# Redesigning a minibinder for an Enterococcus FeS cluster biogenesis protein

The site on this FeS cluster biogenesis domain-containing protein from Enterococcus poses a mixed chemical problem. Its strands and loops expose backbone groups that need hydrogen-bond partners, alongside hydrophobic side chains and charges of both signs. A binder has to cover the greasy parts without stranding the polar ones.

Target sequence: MMELKMSQAVINKLEGYHSNEGTLLLDLDDGVGPYSKLGICSLDTSFRFLLVSDKEVPAPYTITLSSAVGPIYIKDYTANYFDQEPKLNLNERFQSIILETESGVVDRNVEIIDLRKQSF

Starting binder, 90 residues: SPSDLSPEERERLKRIHDELKERVKEELRRAGDRFVFDGLEVYNVLGEISWLVSVRDRRTNEKHNLISSKDSADEIMREFRRFLESLLRR

All structures and binding effects described here come from computation, and none has been measured at the bench.

In the starting model, the binder's first strand and the following loop pair with the target backbone from P34 to L38, while its third strand runs along the target's C-terminal tail. Substitutions are always in the binder, and each variant is built on the running best and compared with it.

## L13→V/L66→R/R82→L

L13, in the first helix, rests against target I40, while L66 in the third strand and R82 in the second helix both contact target F120. The three substitutions are predicted to be tolerated, but bring no gain and are not kept.

V13 and L82 make no lasting contact, and R66 trades F120 for target Q118, hydrogen-bonding to its backbone. New contacts may offset the lost packing.

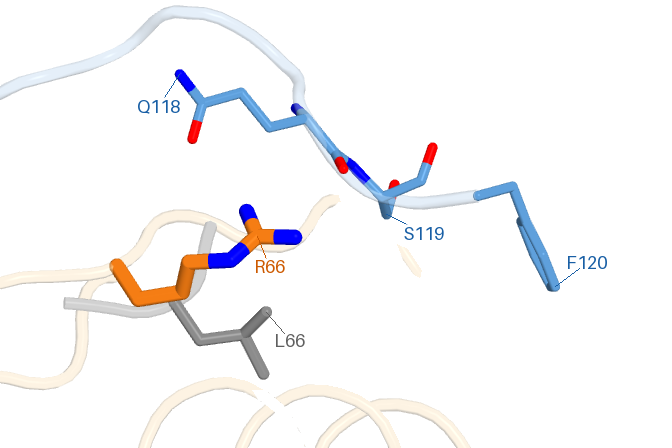
L66→R near target Q118, S119 and F120, with the old side chain in gray, the new one in orange and target residues in blue. Dashes in these pictures mark polar contacts in a single prediction; some don't hold up in repeat predictions, and the text doesn't count them.

## L5→I/R10→A/N65→D

Near the binder's N terminus, L5 touches target L38 and R10 hydrogen-bonds to the backbone of target G39. In the third strand, the backbone of N65 bonds to target Q118. Predicted binding is essentially unchanged, so the starting design stays.

I5 and A10 give up the old contacts, which suggests that these contribute little. D65 keeps the bond to Q118, as a main-chain interaction can.

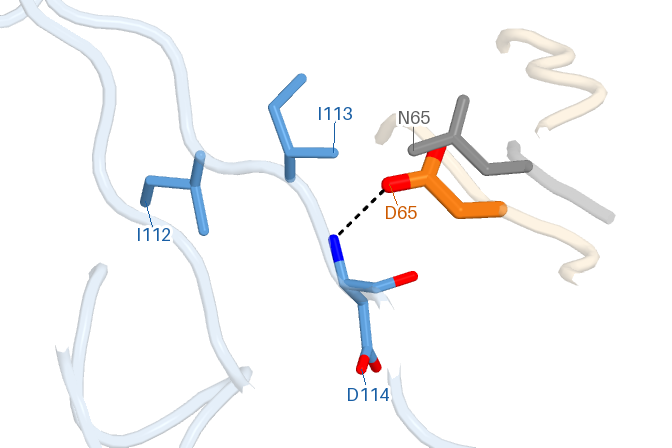
N65→D beside target I112, I113 and D114.

## V42→I/N65→H

V42, in the first strand, pairs with the backbone of target L38 and lies against both L38 and I40. N65 offers only its backbone bond to target Q118. This variant comes out ahead in the prediction and becomes the running best.

I42 retains the same partners with one more carbon, and H65 adds packing against target I113. Either could improve hydrophobic burial, and their contributions cannot be separated here.

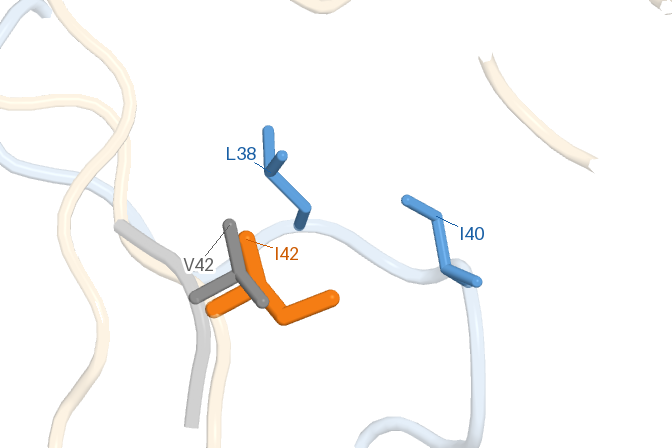
V42→I with target L38 and I40.

## P2→A/R10→M

P2, in the N-terminal loop, sits against target L38, and R10 now only grazes target I40. The modelled interaction holds steady, and neither substitution is carried forward.

A2 hardly reaches L38, whereas M10 settles onto I40. One small hydrophobic contact may be replacing another, or both may matter little.

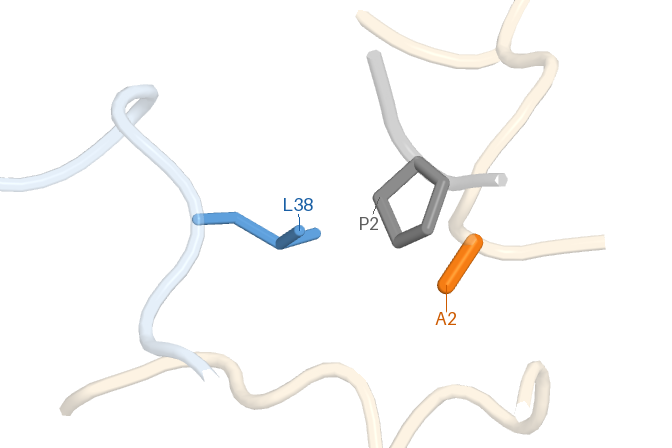
P2→A next to target L38.

## N44→T/E62→R/H65→N

N44, in the first strand, pairs backbone to backbone with target S36. In the third strand, E62 contacts target Q95 and H65 covers target I113. Predicted binding is weaker, and the running best stands.

T44 adds hydrogen bonds to S36 and touches target L38, but R62 leaves Q95 and N65 no longer covers I113. Losing that third-strand packing is a plausible cost, though threonine may also be unfavorable despite its extra bonds.

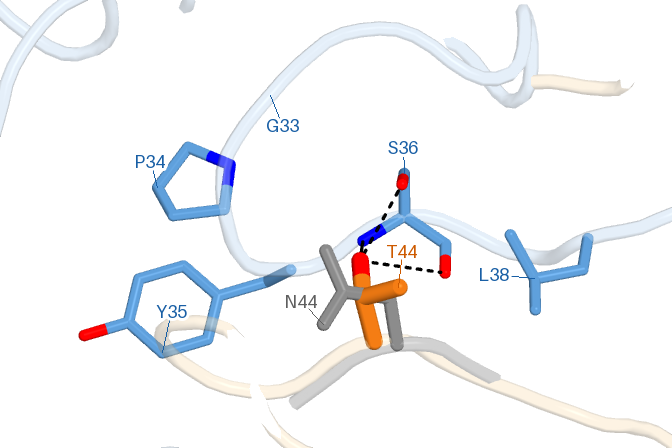
N44→T among target G33, P34, Y35, S36 and L38.

## N44→R/E62→D

Here N44, the backbone partner of target S36, becomes long and positive, while E62, against target Q95, shortens by one carbon. The pair comes out behind in the prediction and is dropped.

R44 preserves the pairing and reaches target L38, while D62 loses Q95. Since position 62 keeps its charge, the cost may lie in its shorter reach or in accommodating arginine at 44.

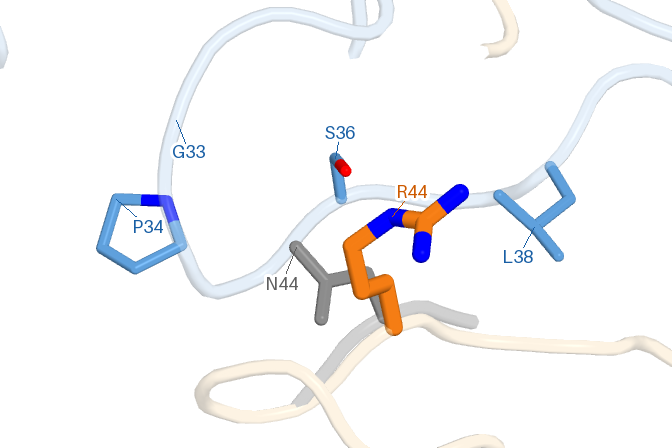
N44→R with target G33, P34, S36 and L38.

## I42→V/E62→Y

I42, lying against target L38 and I40, returns to valine, and E62, beside target Q95, becomes aromatic. The modelled interaction gets weaker, so I42 and E62 remain.

Both new residues keep their predecessors' partners. Elsewhere, several contacts shift, and binder E41 loses a salt bridge to target R48. The result fits a preference for isoleucine at 42, but the tyrosine could equally be responsible.

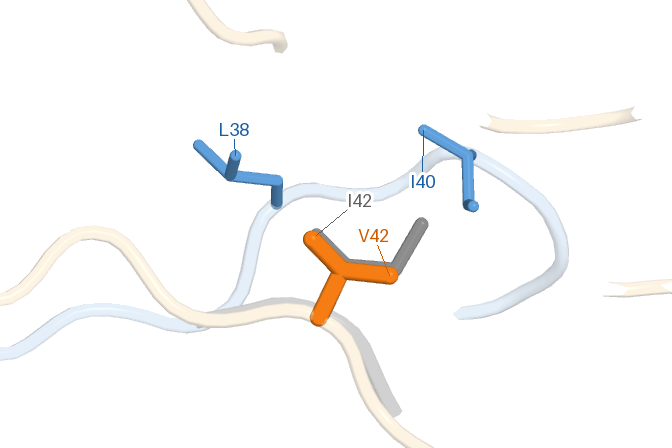
I42→V against target L38 and I40.

## K63→I/F83→I

K63, in the third strand, forms a salt bridge with target E111, and F83, in the second helix, meets the ring of target F120. Replacing both with isoleucine is predicted to be damaging, and the variant is set aside.

I63 merely brushes E111. I83 still contacts F120, but binder H65 and I67 lose their backbone bonds to target Q118. Leaving E111 without a positive partner probably hurts, as may the altered fit along the tail.

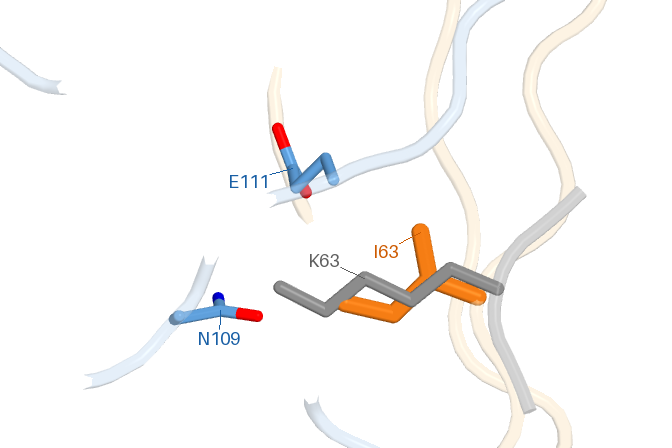
K63→I near target N109 and E111.

## D38→N/H65→F

D38, in the first strand, places its negative charge near target E111, while H65 lies on target I113. In the prediction this variant falls behind the running best.

N38 removes the like-charge pairing and makes no stable contact. F65 keeps the backbone bond to target Q118 but loses I113. Greater hydrophobicity alone seems insufficient at 65, where histidine's smaller, polar ring may fit better.

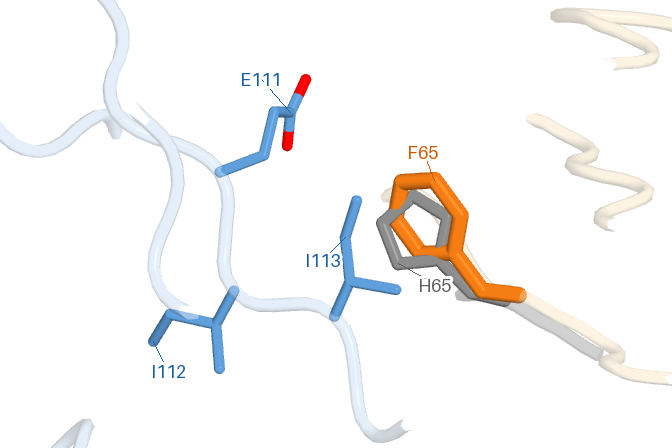
H65→F alongside target E111, I112 and I113.

## P7→S/N44→Q

P7, in the first helix, has no lasting target contact, and N44 pairs with target S36. With these substitutions predicted binding is weaker, and neither is retained.

S7 also stays off the target, while Q44 maintains the pairing and adds contact with target L38. The contacts do not explain the loss. Suspicion falls on position 44 because it is at the interface, though removing a proline could affect the helix.

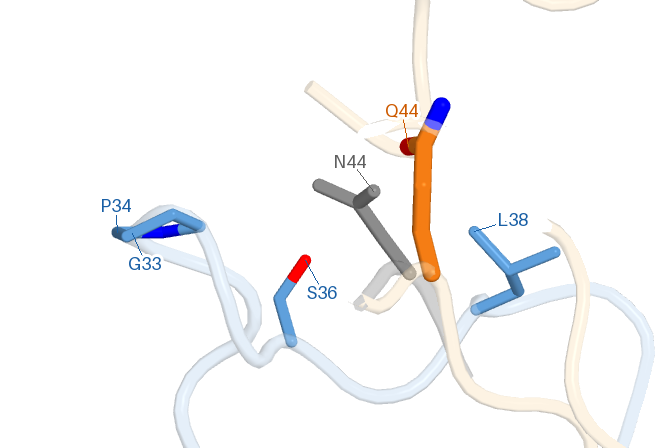
N44→Q beside target G33, P34, S36 and L38.

## S54→K/K63→T/S69→D

S54 in the second strand and S69 in the loop after the third have no regular target partners, while K63 holds the salt bridge to target E111. The combination is predicted to be advantageous, and all three substitutions are carried forward.

K54 takes over the bridge to E111, T63 lightly touches target Y17, and D69 forms a bridge to target K117. Unlike in the K63→I variant, E111 keeps a positive partner. Satisfying both target charges at once is the likely benefit.

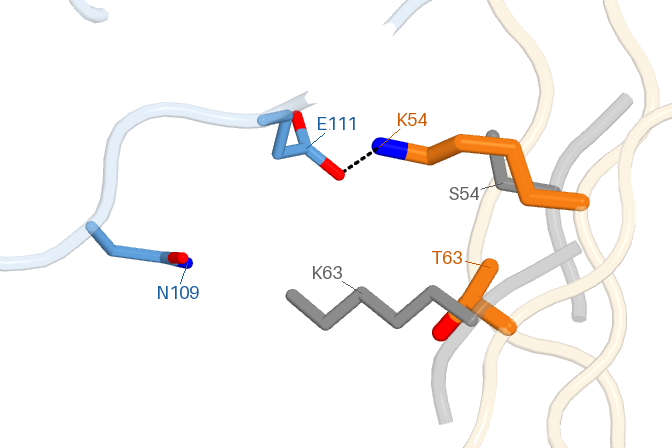
K63→T and S54→K with target N109 and E111.

## L40→V/E62→L

L40, in the first strand, only skims target C41, and E62 now makes glancing contact with target K13 and Q95. The modelled interaction gets stronger, making this the running best.

V40 has no persistent contact, but L62 nestles against G16 and Y17 in a target helix. Glycine leaves room and tyrosine offers an aromatic surface, a setting that should suit leucine better than a carboxylate. This packing is the likelier source of the gain, although V40 is not tested alone.

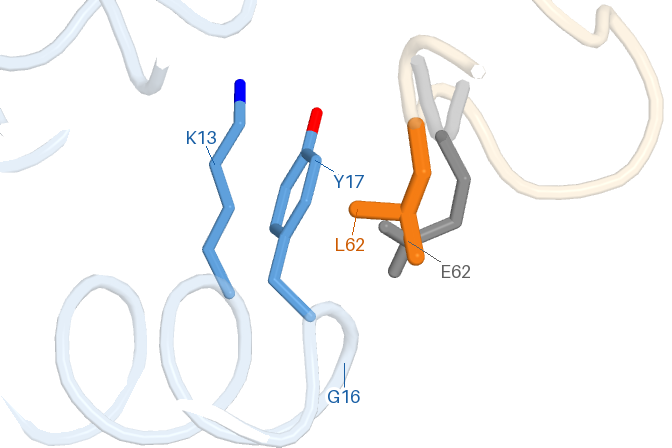
E62→L near target K13, G16 and Y17, with the old binder superimposed on the new pose.

## N44→V/H65→S/F83→H

In the running best, N44 pairs with target S36 and also hydrogen-bonds to the backbone of target G33. H65 contacts target Y17, I113 and D114 and bonds to the I112 backbone, while F83 meets target F120. Predicted binding is far weaker, and the variant is discarded.

V44 keeps only the backbone pairing. S65 touches D114 and bonds through its backbone to target Q118, but loses Y17, I112 and I113. H83 presents a more polar ring to Q118 and F120. The large drop may reflect several of these changes adding up.

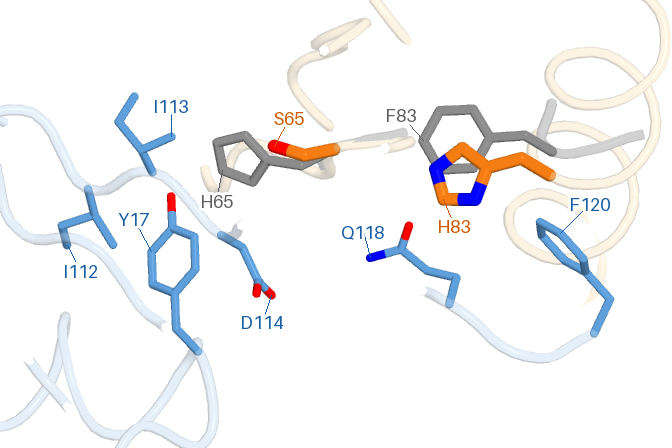
H65→S and F83→H with target Y17, I112, I113, D114, Q118 and F120.

## W51→F/I67→L/R78→E

I67, in the third strand, lies against target L115 and K117. Neither W51 in the second strand nor R78 in the second helix consistently touches the target. The prediction puts this variant ahead, and it replaces the running best.

L67 contacts only L115, and F51 and E78 stay off the target. Nearby, binder Y43 gains target I113, binder I49 gains target L38, and binder L52 moves from I113 to L115. The substituted residues' own contacts do not explain the gain, which may come from repacking across the sheet.

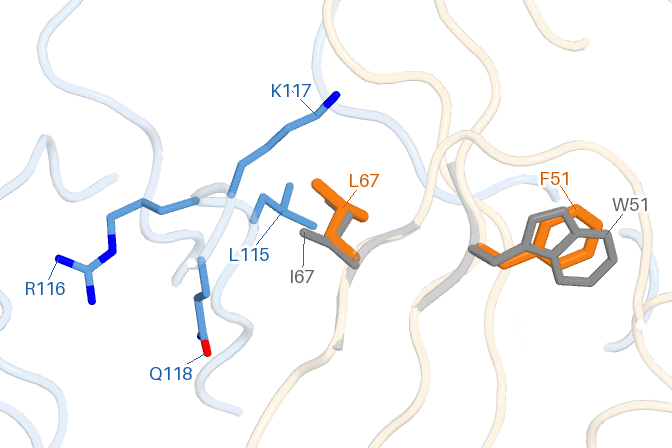
I67→L and W51→F with target L115, R116, K117 and Q118.

## P2→A/E41→D/I49→V

P2 and I49 both contact target L38. E41, in the first strand, forms a salt bridge with target K37 but also lies near the negative target E111. Trimming all three is predicted to be tolerated, leaving the running best in place.

A2 makes only faint contact, V49 still reaches L38, and D41 touches K37 without the bridge. The shorter acid also avoids E111, so lost attraction and relieved repulsion may roughly cancel.

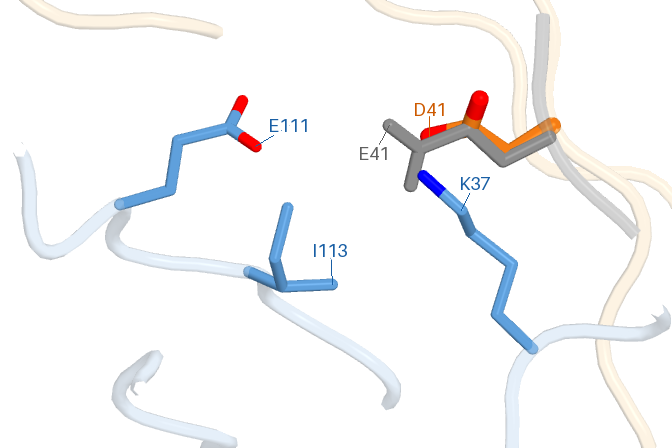
E41→D near target K37, E111 and I113.

## R10→K/L52→H/L66→R

R10 grazes target I40, L52 in the second strand covers target L115, and L66 lies against target F120. This variant comes out far behind in the prediction and is not kept.

K10 has no stable contact, H52 shifts to target I113, and R66 contacts target Q118 and F120. Binder L62 also leaves target G16 and Y17. Because L66→R and other substitutions at 10 are tolerated earlier, a polar histidine in the hydrophobic patch is the leading suspect, though the background has since changed.

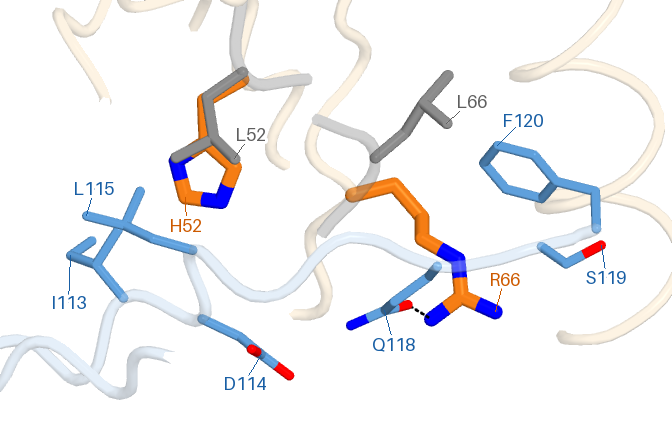
L66→R and L52→H with target I113, D114, L115, Q118, S119 and F120.

## The overall best design

The best design comes from the W51→F/I67→L/R78→E variant and also carries V42→I/N65→H, S54→K/K63→T/S69→D and L40→V/E62→L. Its predicted binding is far stronger than that of the starting design, and its interface is modelled with confidence.

Final sequence: SPSDLSPEERERLKRIHDELKERVKEELRRAGDRFVFDGVEIYNVLGEISFLVKVRDRRTNLTHHLLSDKDSADEIMEEFRRFLESLLRR

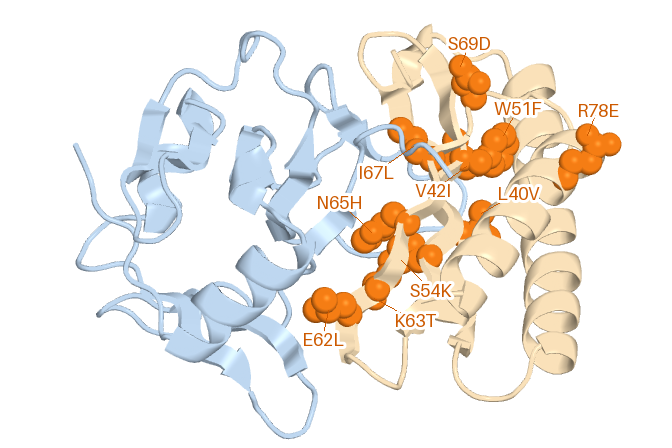
The whole final complex, with the target in pale blue, the binder in pale orange and side chains that differ from the start as orange spheres.

## What this target wants from a binder

The predictions favor backbone pairing supported by hydrophobic side chains. Binder positions 42, 44 and 46 pair with target L38, S36 and P34, and binder Y43 spans target K37, R48, I113 and L115. The favored designs have isoleucine at 42, leucine at 52 against target L115, leucine at 62 against target G16 and Y17, and histidine at 65, which both packs and hydrogen-bonds. Along the tail, binder L67 meets target L115, while binder L66 and F83 cover target F120.

They also favor complementary charges, with lysine at 54 for target E111 and aspartate at 69 for target K117. Binder positions 2, 5, 10 and 13 appear more forgiving.

Because every substitution arrives with others, the cautions are inferences. The predictions argue against replacing binder N44, H65 or F83, putting a polar residue at 52, or leaving target E111 without a positive partner. Extra contacts alone are a poor guide: every variant that replaces N44 comes out behind in the prediction, even when the new side chain touches more of the target.